# Editing a nanobody against a Burkholderiales metal-sensitive transcriptional repressor

The target is a metal-sensitive transcriptional repressor from Burkholderiales: MAAQPERTGSLNAGGAVHAAAPGGLDSPDVRHDLLNRLRRAEGQLRGIQGMIERGEDCGKVAQQFSAVRRALDNAFVHMTVCLLQQEISAELTESDDALRSRLPLLLGELEQMLARRG

The starting nanobody, numbered sequentially along its chain: DVQLVESGGGLVQPGGSLRLSCAASGFTSSIKLMGWFRQAPGKEREFIGSILPSVGITFYAVSEKGRFTISRDNSKNTLYLQMNSLRPEDTAVYYCAALSVRSSSLNLYWGQGTLVTVSS

Modelled complex:
């Protein structure tokens, strides 16, 4: 498979035997995006620890907690959509190129709906 | 194809509980996502929540904040919506929906709906 240019900031990408199903955790783009989301949340958690150690106002700490919770919720939604994409792609054949090419856009819309839950 | 039939709607007092059922039939193994929606008179259809049948993970709209629970039975042919602490604002027709992959198509199927009325 030809290498793709490095891209970030996309919710798609932009993650049984799934060799032909881009968008799963086997996809380098999806894996990279999920890891970046987790690394960001990890950094925010360290920031909260520092705020607590300095005795920062509880209101400010609570705001940062809320930001981390939202980041983790969004990462979880992204992972779950990647699972759904894997399951759908496993049902497709090579003759399903039209649906396969539209699937990321359709699932992106679903992801936005699910992310608004919280 | 997939057919969905909702049941369990009815009249209930404020603060009460009600359990809705959605019986799925046909090519149910092709279902990848199921969910509940509702539509109150004069309003747009509103998402309540969904479940991924393969792993049992559920999602809920923010407005439902712990009052509603989605589940499936062991046969995986019936989806439930347990509604607690009902309010008059919950009065609506409740719809079950299923997203299915079959014959290279991604299809959205709807039930006919079941009416829930919350009033004293």

Nothing here is measured: the structures are predictions, and every binding outcome is inferred from them.

## CDR3 and its neighbouring loops

The first variant is L106I, in the binder's CDR3, where the leucine rests against target L99. Predicted affinity falls relative to the parent sequence, meaning the best design so far, which for now is the starting one. The variant has no reliable bound model. Isoleucine is just as hydrophobic but branches closer to the backbone, so shape may be the issue.

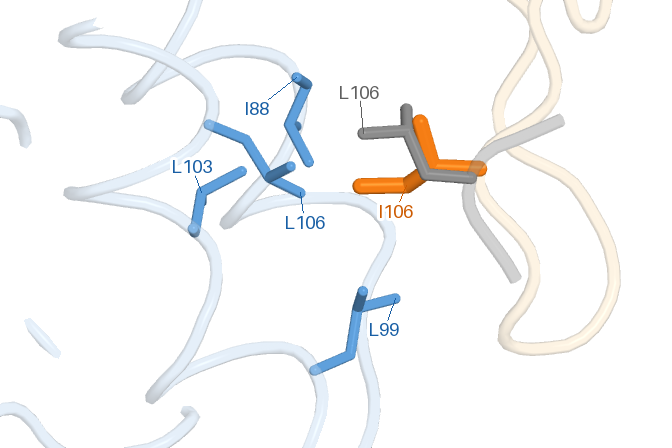
L106I near target I88, L99, L103 and L106, with the old side chain gray, the new one orange and target residues blue. Here and below, any dashes link polar atoms that lie close in one sampled model; only those that persist from model to model count as bonds in the text.

Next is L33D/S104P. In CDR1, L33 touches target L110, while in CDR3, S104 lies against target D96 and hydrogen bonds to it. The pair is predicted to be harmful, and the binder's placement becomes uncertain. Either edit could be responsible: aspartate brings a charge to a nonpolar contact, and proline removes a hydroxyl while constraining the loop.

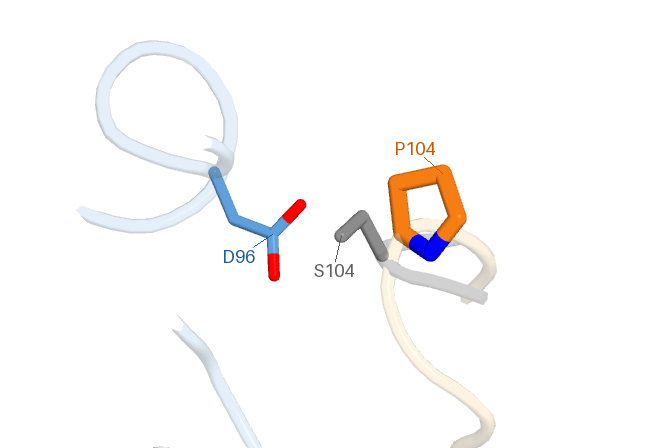
S104P beside target D96.

I57P/S104R changes the same serine along with CDR2 residue I57, which contacts target F76. Predicted affinity falls, and no trustworthy complex emerges. Proline might distort CDR2, or arginine might fit poorly in CDR3; this variant cannot separate the two.

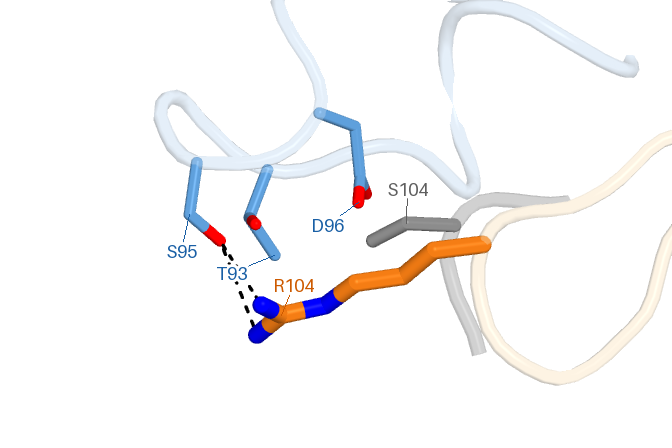
S104R with target T93, S95 and D96.

S54N/S104I replaces two hydrogen-bonding serines: CDR2's S54 pairs with target E87, and S104 with target D96. The combination is predicted to be deleterious. There is no dependable pose to inspect, but an isoleucine side chain cannot hydrogen bond, and asparagine may not reproduce serine's geometry.

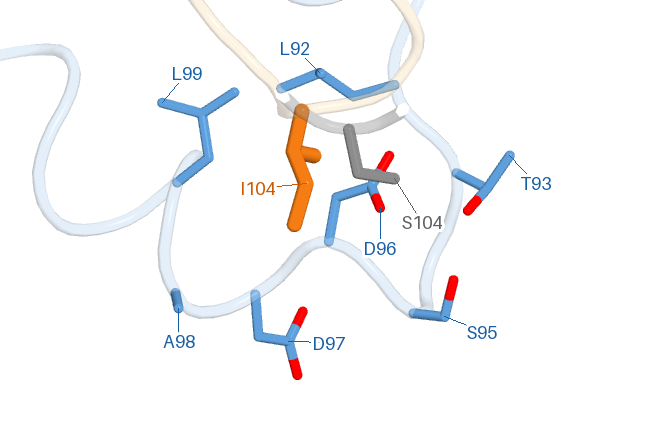
S104I laid onto the parent pose, with nearby target residues including L92, D96 and L99.

S103G/S104R stays within CDR3, altering S103, which has no consistent target partner, and the serine facing target D96. Here too predicted affinity falls, leaving the binding mode unresolved. Glycine could loosen the loop, though the arginine is also a suspect.

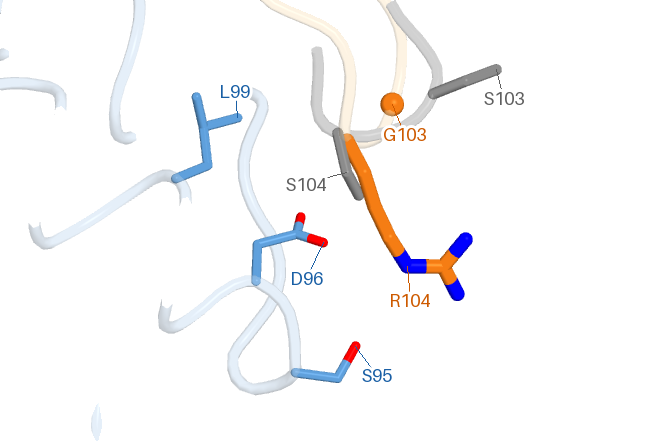
S103G/S104R near target S95, D96 and L99.

S104R alone exchanges the hydroxyl that bonds to target D96 for a long, positively charged side chain. It is predicted to be harmful, with no convincing bound arrangement. Arginine therefore suffices to do damage, although that does not clear its earlier partner edits. A nearby aspartate is no guarantee of a salt bridge, and arginine may simply be too large here.

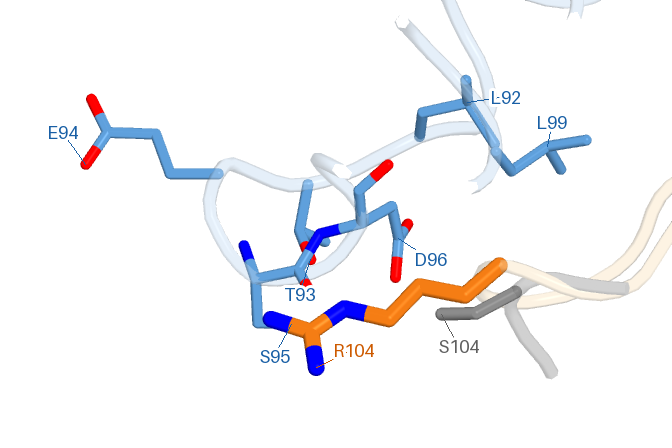
S104R overlaid on the parent pose, beside target L92 through D96 and L99.

With S104L, the same partner of target D96 becomes a leucine. Predicted affinity falls, and the new contacts cannot be assigned. A plausible cost is losing the hydrogen bond while placing nonpolar bulk beside a carboxylate.

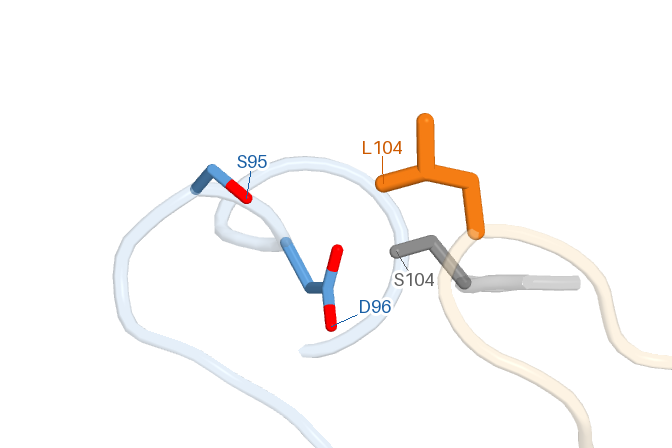
S104L placed on the parent pose, next to target S95 and D96.

## The target helix from F76 to E87

L52T/I57T edits two CDR2 residues, of which L52 sits against target T80 and I57 against target F76. Together they are predicted to be deleterious, and the complex is poorly defined. Threonine is smaller and more polar than either original, so it may cover this largely nonpolar helix face less well.

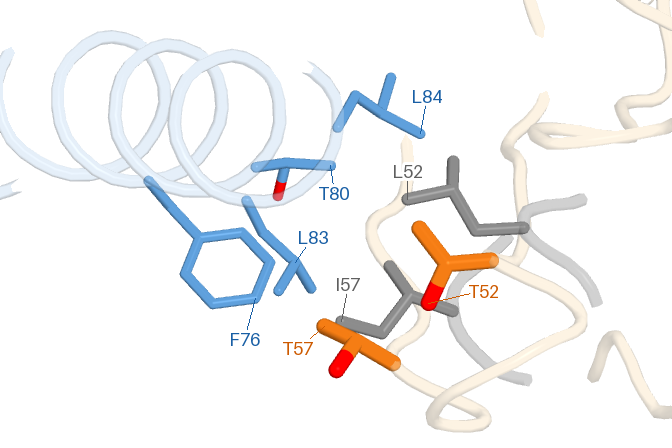
L52T/I57T facing target F76, T80, L83 and L84.

In L33G/I57L, the affected contacts are binder L33 with target L110 and binder I57 with target F76. The result is a fall in predicted affinity, again without a credible pose. Removing the side chain at 33 could leave a cavity, but the altered branching at 57 may also contribute.

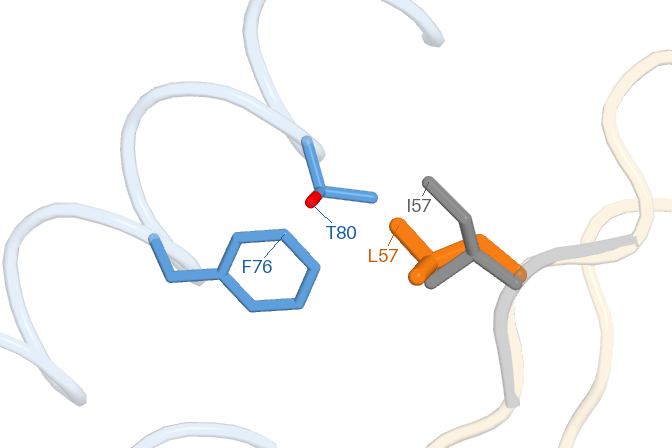
I57L superimposed on the parent pose, near target F76 and T80.

V55I adds a carbon to the CDR2 valine that meets target L83. The edit is predicted to be harmful, and the binder cannot be placed with confidence. The site may have little spare room, though the contacts do not establish that.

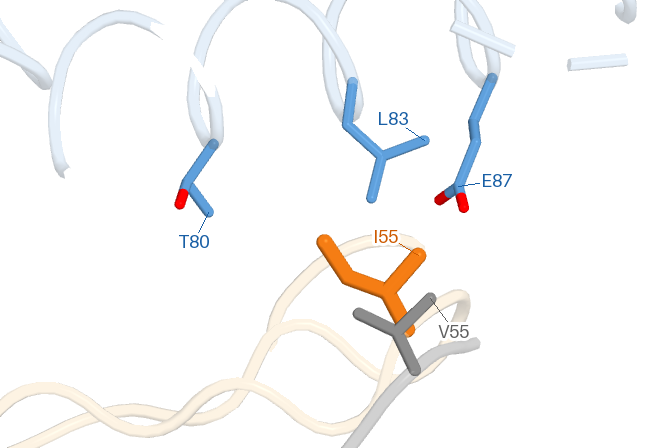
V55I laid onto the parent pose, among target T80, L83 and E87.

## CDR3 and the target loop around D96

S104N puts an amide in place of the hydroxyl bonded to target D96. It is predicted to be neutral and is not carried forward. N104 still touches target D96, but now hydrogen bonds with target T93, including its backbone. These replacement bonds may explain why a compact polar residue is tolerated where leucine and arginine are not.

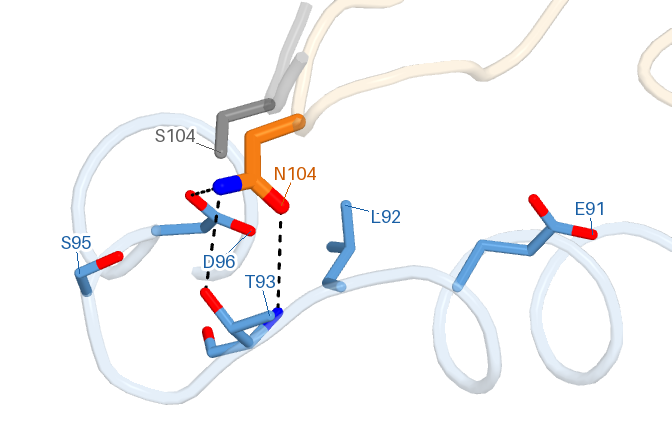
S104N with target E91, L92, T93, S95 and D96.

L106M offers target L99 an unbranched, flexible side chain in place of the binder's leucine. Predicted affinity falls, with no reliable structure to interpret. Since isoleucine also does worse, this position seems to depend on leucine's shape rather than hydrophobicity alone.

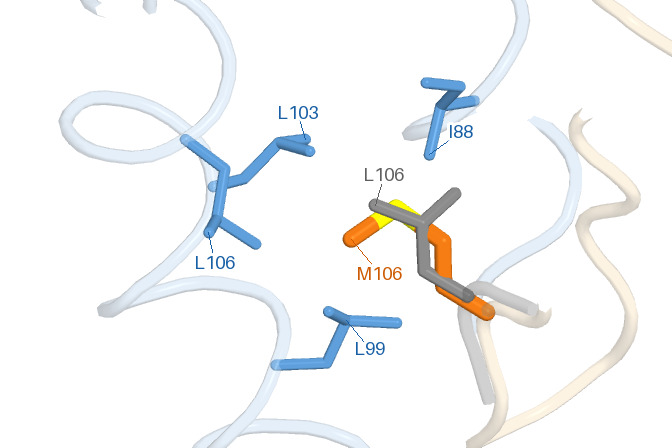
L106M overlaid on the parent pose, near target I88, L99, L103 and L106.

## CDR2 around target T80 and L114

L52M/I57M returns to the CDR2 residues that touch target T80 and F76, respectively. Predicted affinity rises, and this variant becomes the parent sequence. M52 reaches target T80, L83 and L84, while M57 spans target F76, T80 and L83. Long, flexible side chains probably follow the helix surface better, which also fits the poor result with threonines.

Neither methionine can be credited separately, especially as the whole binder shifts. Binder L106 picks up target L106, while packing is lost between binder K32 and target E91, binder F47 and target M113, and binder F59 and target T80.

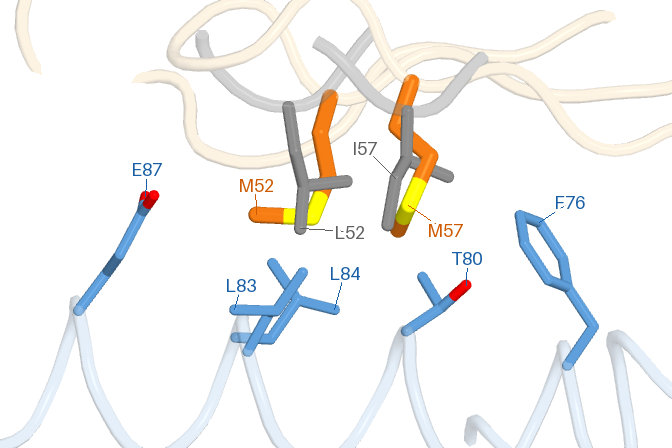
L52M/I57M against target F76, T80, L83, L84 and E87.

F59N replaces a CDR2 aromatic ring that, in the new parent sequence, lies against target D73, F76 and V77. The edit is predicted to be beneficial and is kept. N59 retains target F76, touches target L114 and hydrogen bonds to target T80. The pose moves again: binder F47 regains target M113, binder V101 meets target E91, and binder L106 trades target L106 for L99. The likely advantage is a polar partner for the threonine hydroxyl, perhaps with better seating once the ring is gone.

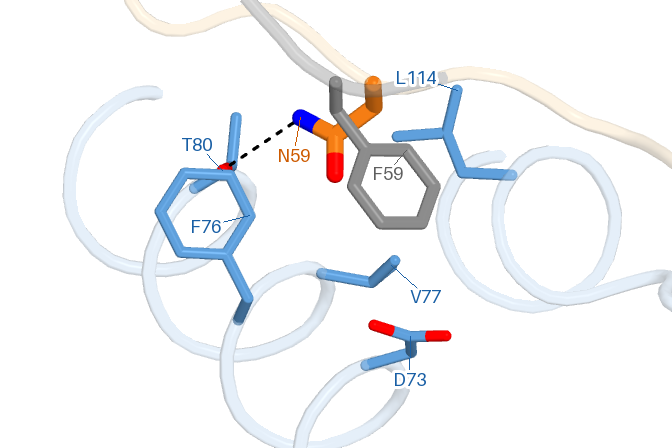
F59N among target D73, F76, V77, T80 and L114.

S50T adds a methyl group to a CDR2 serine that only grazes target L114. This is predicted to be helpful, so T50 joins the parent sequence. The threonine makes the same marginal contact, so the contacts do not explain the gain. Its branched side chain might steady the local backbone, but that is conjecture.

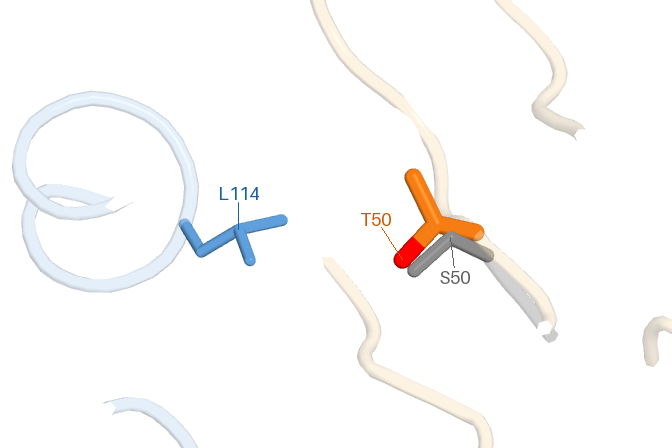
S50T beside target L114.

## CDR3 along target I88 to L99

V101L/S104G changes two CDR3 residues: V101 contacts target I88 and E91, and S104 still hydrogen bonds to target D96. Predicted affinity rises, and both edits are carried forward. L101 keeps the valine's partners and extends to target L92, whereas G104 gives up the hydrogen bond and only brushes target L92, D96 and L99. Binder L106 gains target I88, while binder K32 and L33 lose packing against target E91 and L84, respectively. Either leucine's reach or glycine's backbone freedom could account for the result.

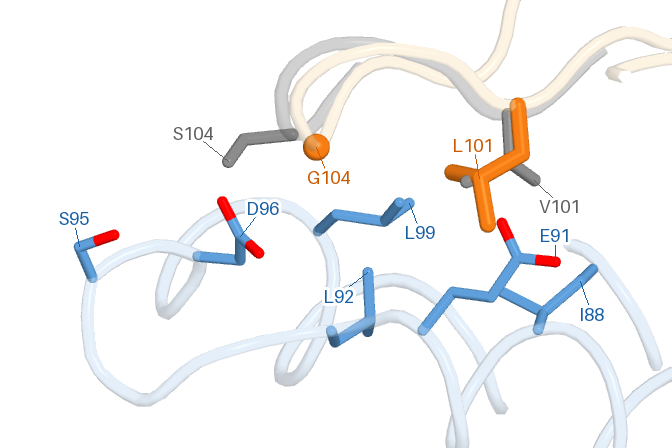
V101L/S104G with target I88, E91, L92, S95, D96 and L99.

L101V restores valine in place of the leucine touching target I88, E91 and L92, leaving G104 as it is. The reversion is predicted to be neutral, and the parent sequence keeps L101. Valine loses target L92; elsewhere, binder K32 and L33 recover their packing, and binder K65 loses a salt bridge to target D73.

Since either residue serves at 101, S104G probably supplies most of the preceding gain. Fitting the loop comfortably may matter more than bonding to target D96, consistent with asparagine being tolerated at 104 and the bulkier leucine and arginine faring worse.

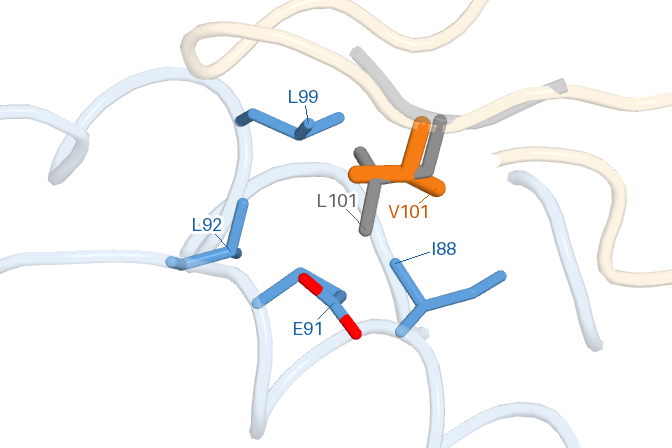
L101V near target I88, E91, L92 and L99.

## CDR2 beside target F76 and T80

N59F puts the ring back where the binder's asparagine contacts target F76 and L114 and hydrogen bonds to target T80. Predicted affinity falls sharply, so N59 stays. F59 lies against target D73, F76 and V77, without the hydrogen bond. The pose shifts, and although binder M57 gains target L83, binder V55 loses it and binder F47 loses target M113. Seen in both directions, this exchange suggests that position 59 helps set how the whole nanobody sits.

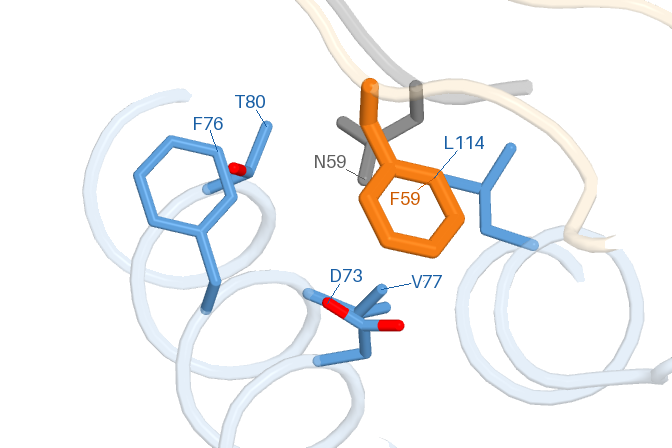
N59F among target D73, F76, V77, T80 and L114.

## The interface as a whole

The best design is S50T/L52M/I57M/F59N/V101L/S104G. Its predicted affinity is far above that of the starting nanobody, although the modelled interface carries only moderate confidence.

Its sequence is: DVQLVESGGGLVQPGGSLRLSCAASGFTSSIKLMGWFRQAPGKEREFIGTIMPSVGMTNYAVSEKGRFTISRDNSKNTLYLQMNSLRPEDTAVYYCAALSLRSGSLNLYWGQGTLVTVSS

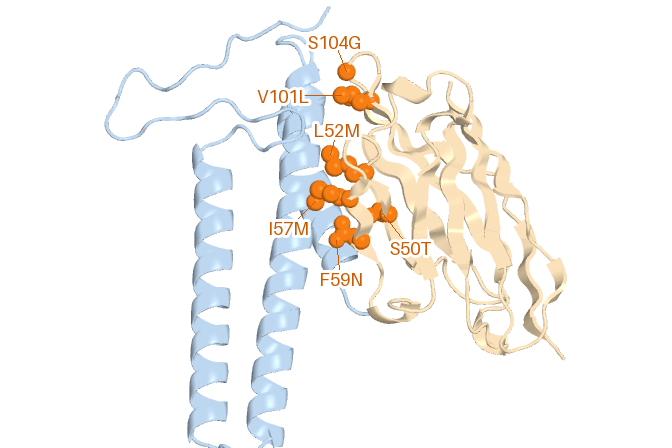
The final complex, with the target pale blue, the binder pale orange and side chains that differ from the start as orange spheres.

The predictions favor flexible hydrophobic coverage of the target helix from F76 to L84, supplied by binder M52 and M57 alongside V55. Within that patch they strongly prefer asparagine to phenylalanine at binder position 59, where it hydrogen bonds to target T80. Threonine is preferred to serine at 50, for unclear reasons.

In CDR3, they favor valine or leucine at 101 against target I88 and E91, leucine at 106 against target I88 and L99, and a small residue at 104, probably best as glycine. Binder L33, F37 and F47 cover target L110, M113 and L114. Binder K32 and K65 form salt bridges with target E91 and D73, and binder S54 hydrogen bonds to target E87. None of these supporting residues is edited alone, so their individual importance is uncertain.

The predictions argue against arginine or leucine at binder position 104, a return to phenylalanine at 59, and threonines at both 52 and 57. Aspartate or glycine at 33 and proline at 57 or 104 are suspect, though seen only alongside other edits. Even conservative swaps need care, since V55I, L106I and L106M each lower predicted affinity in the starting design.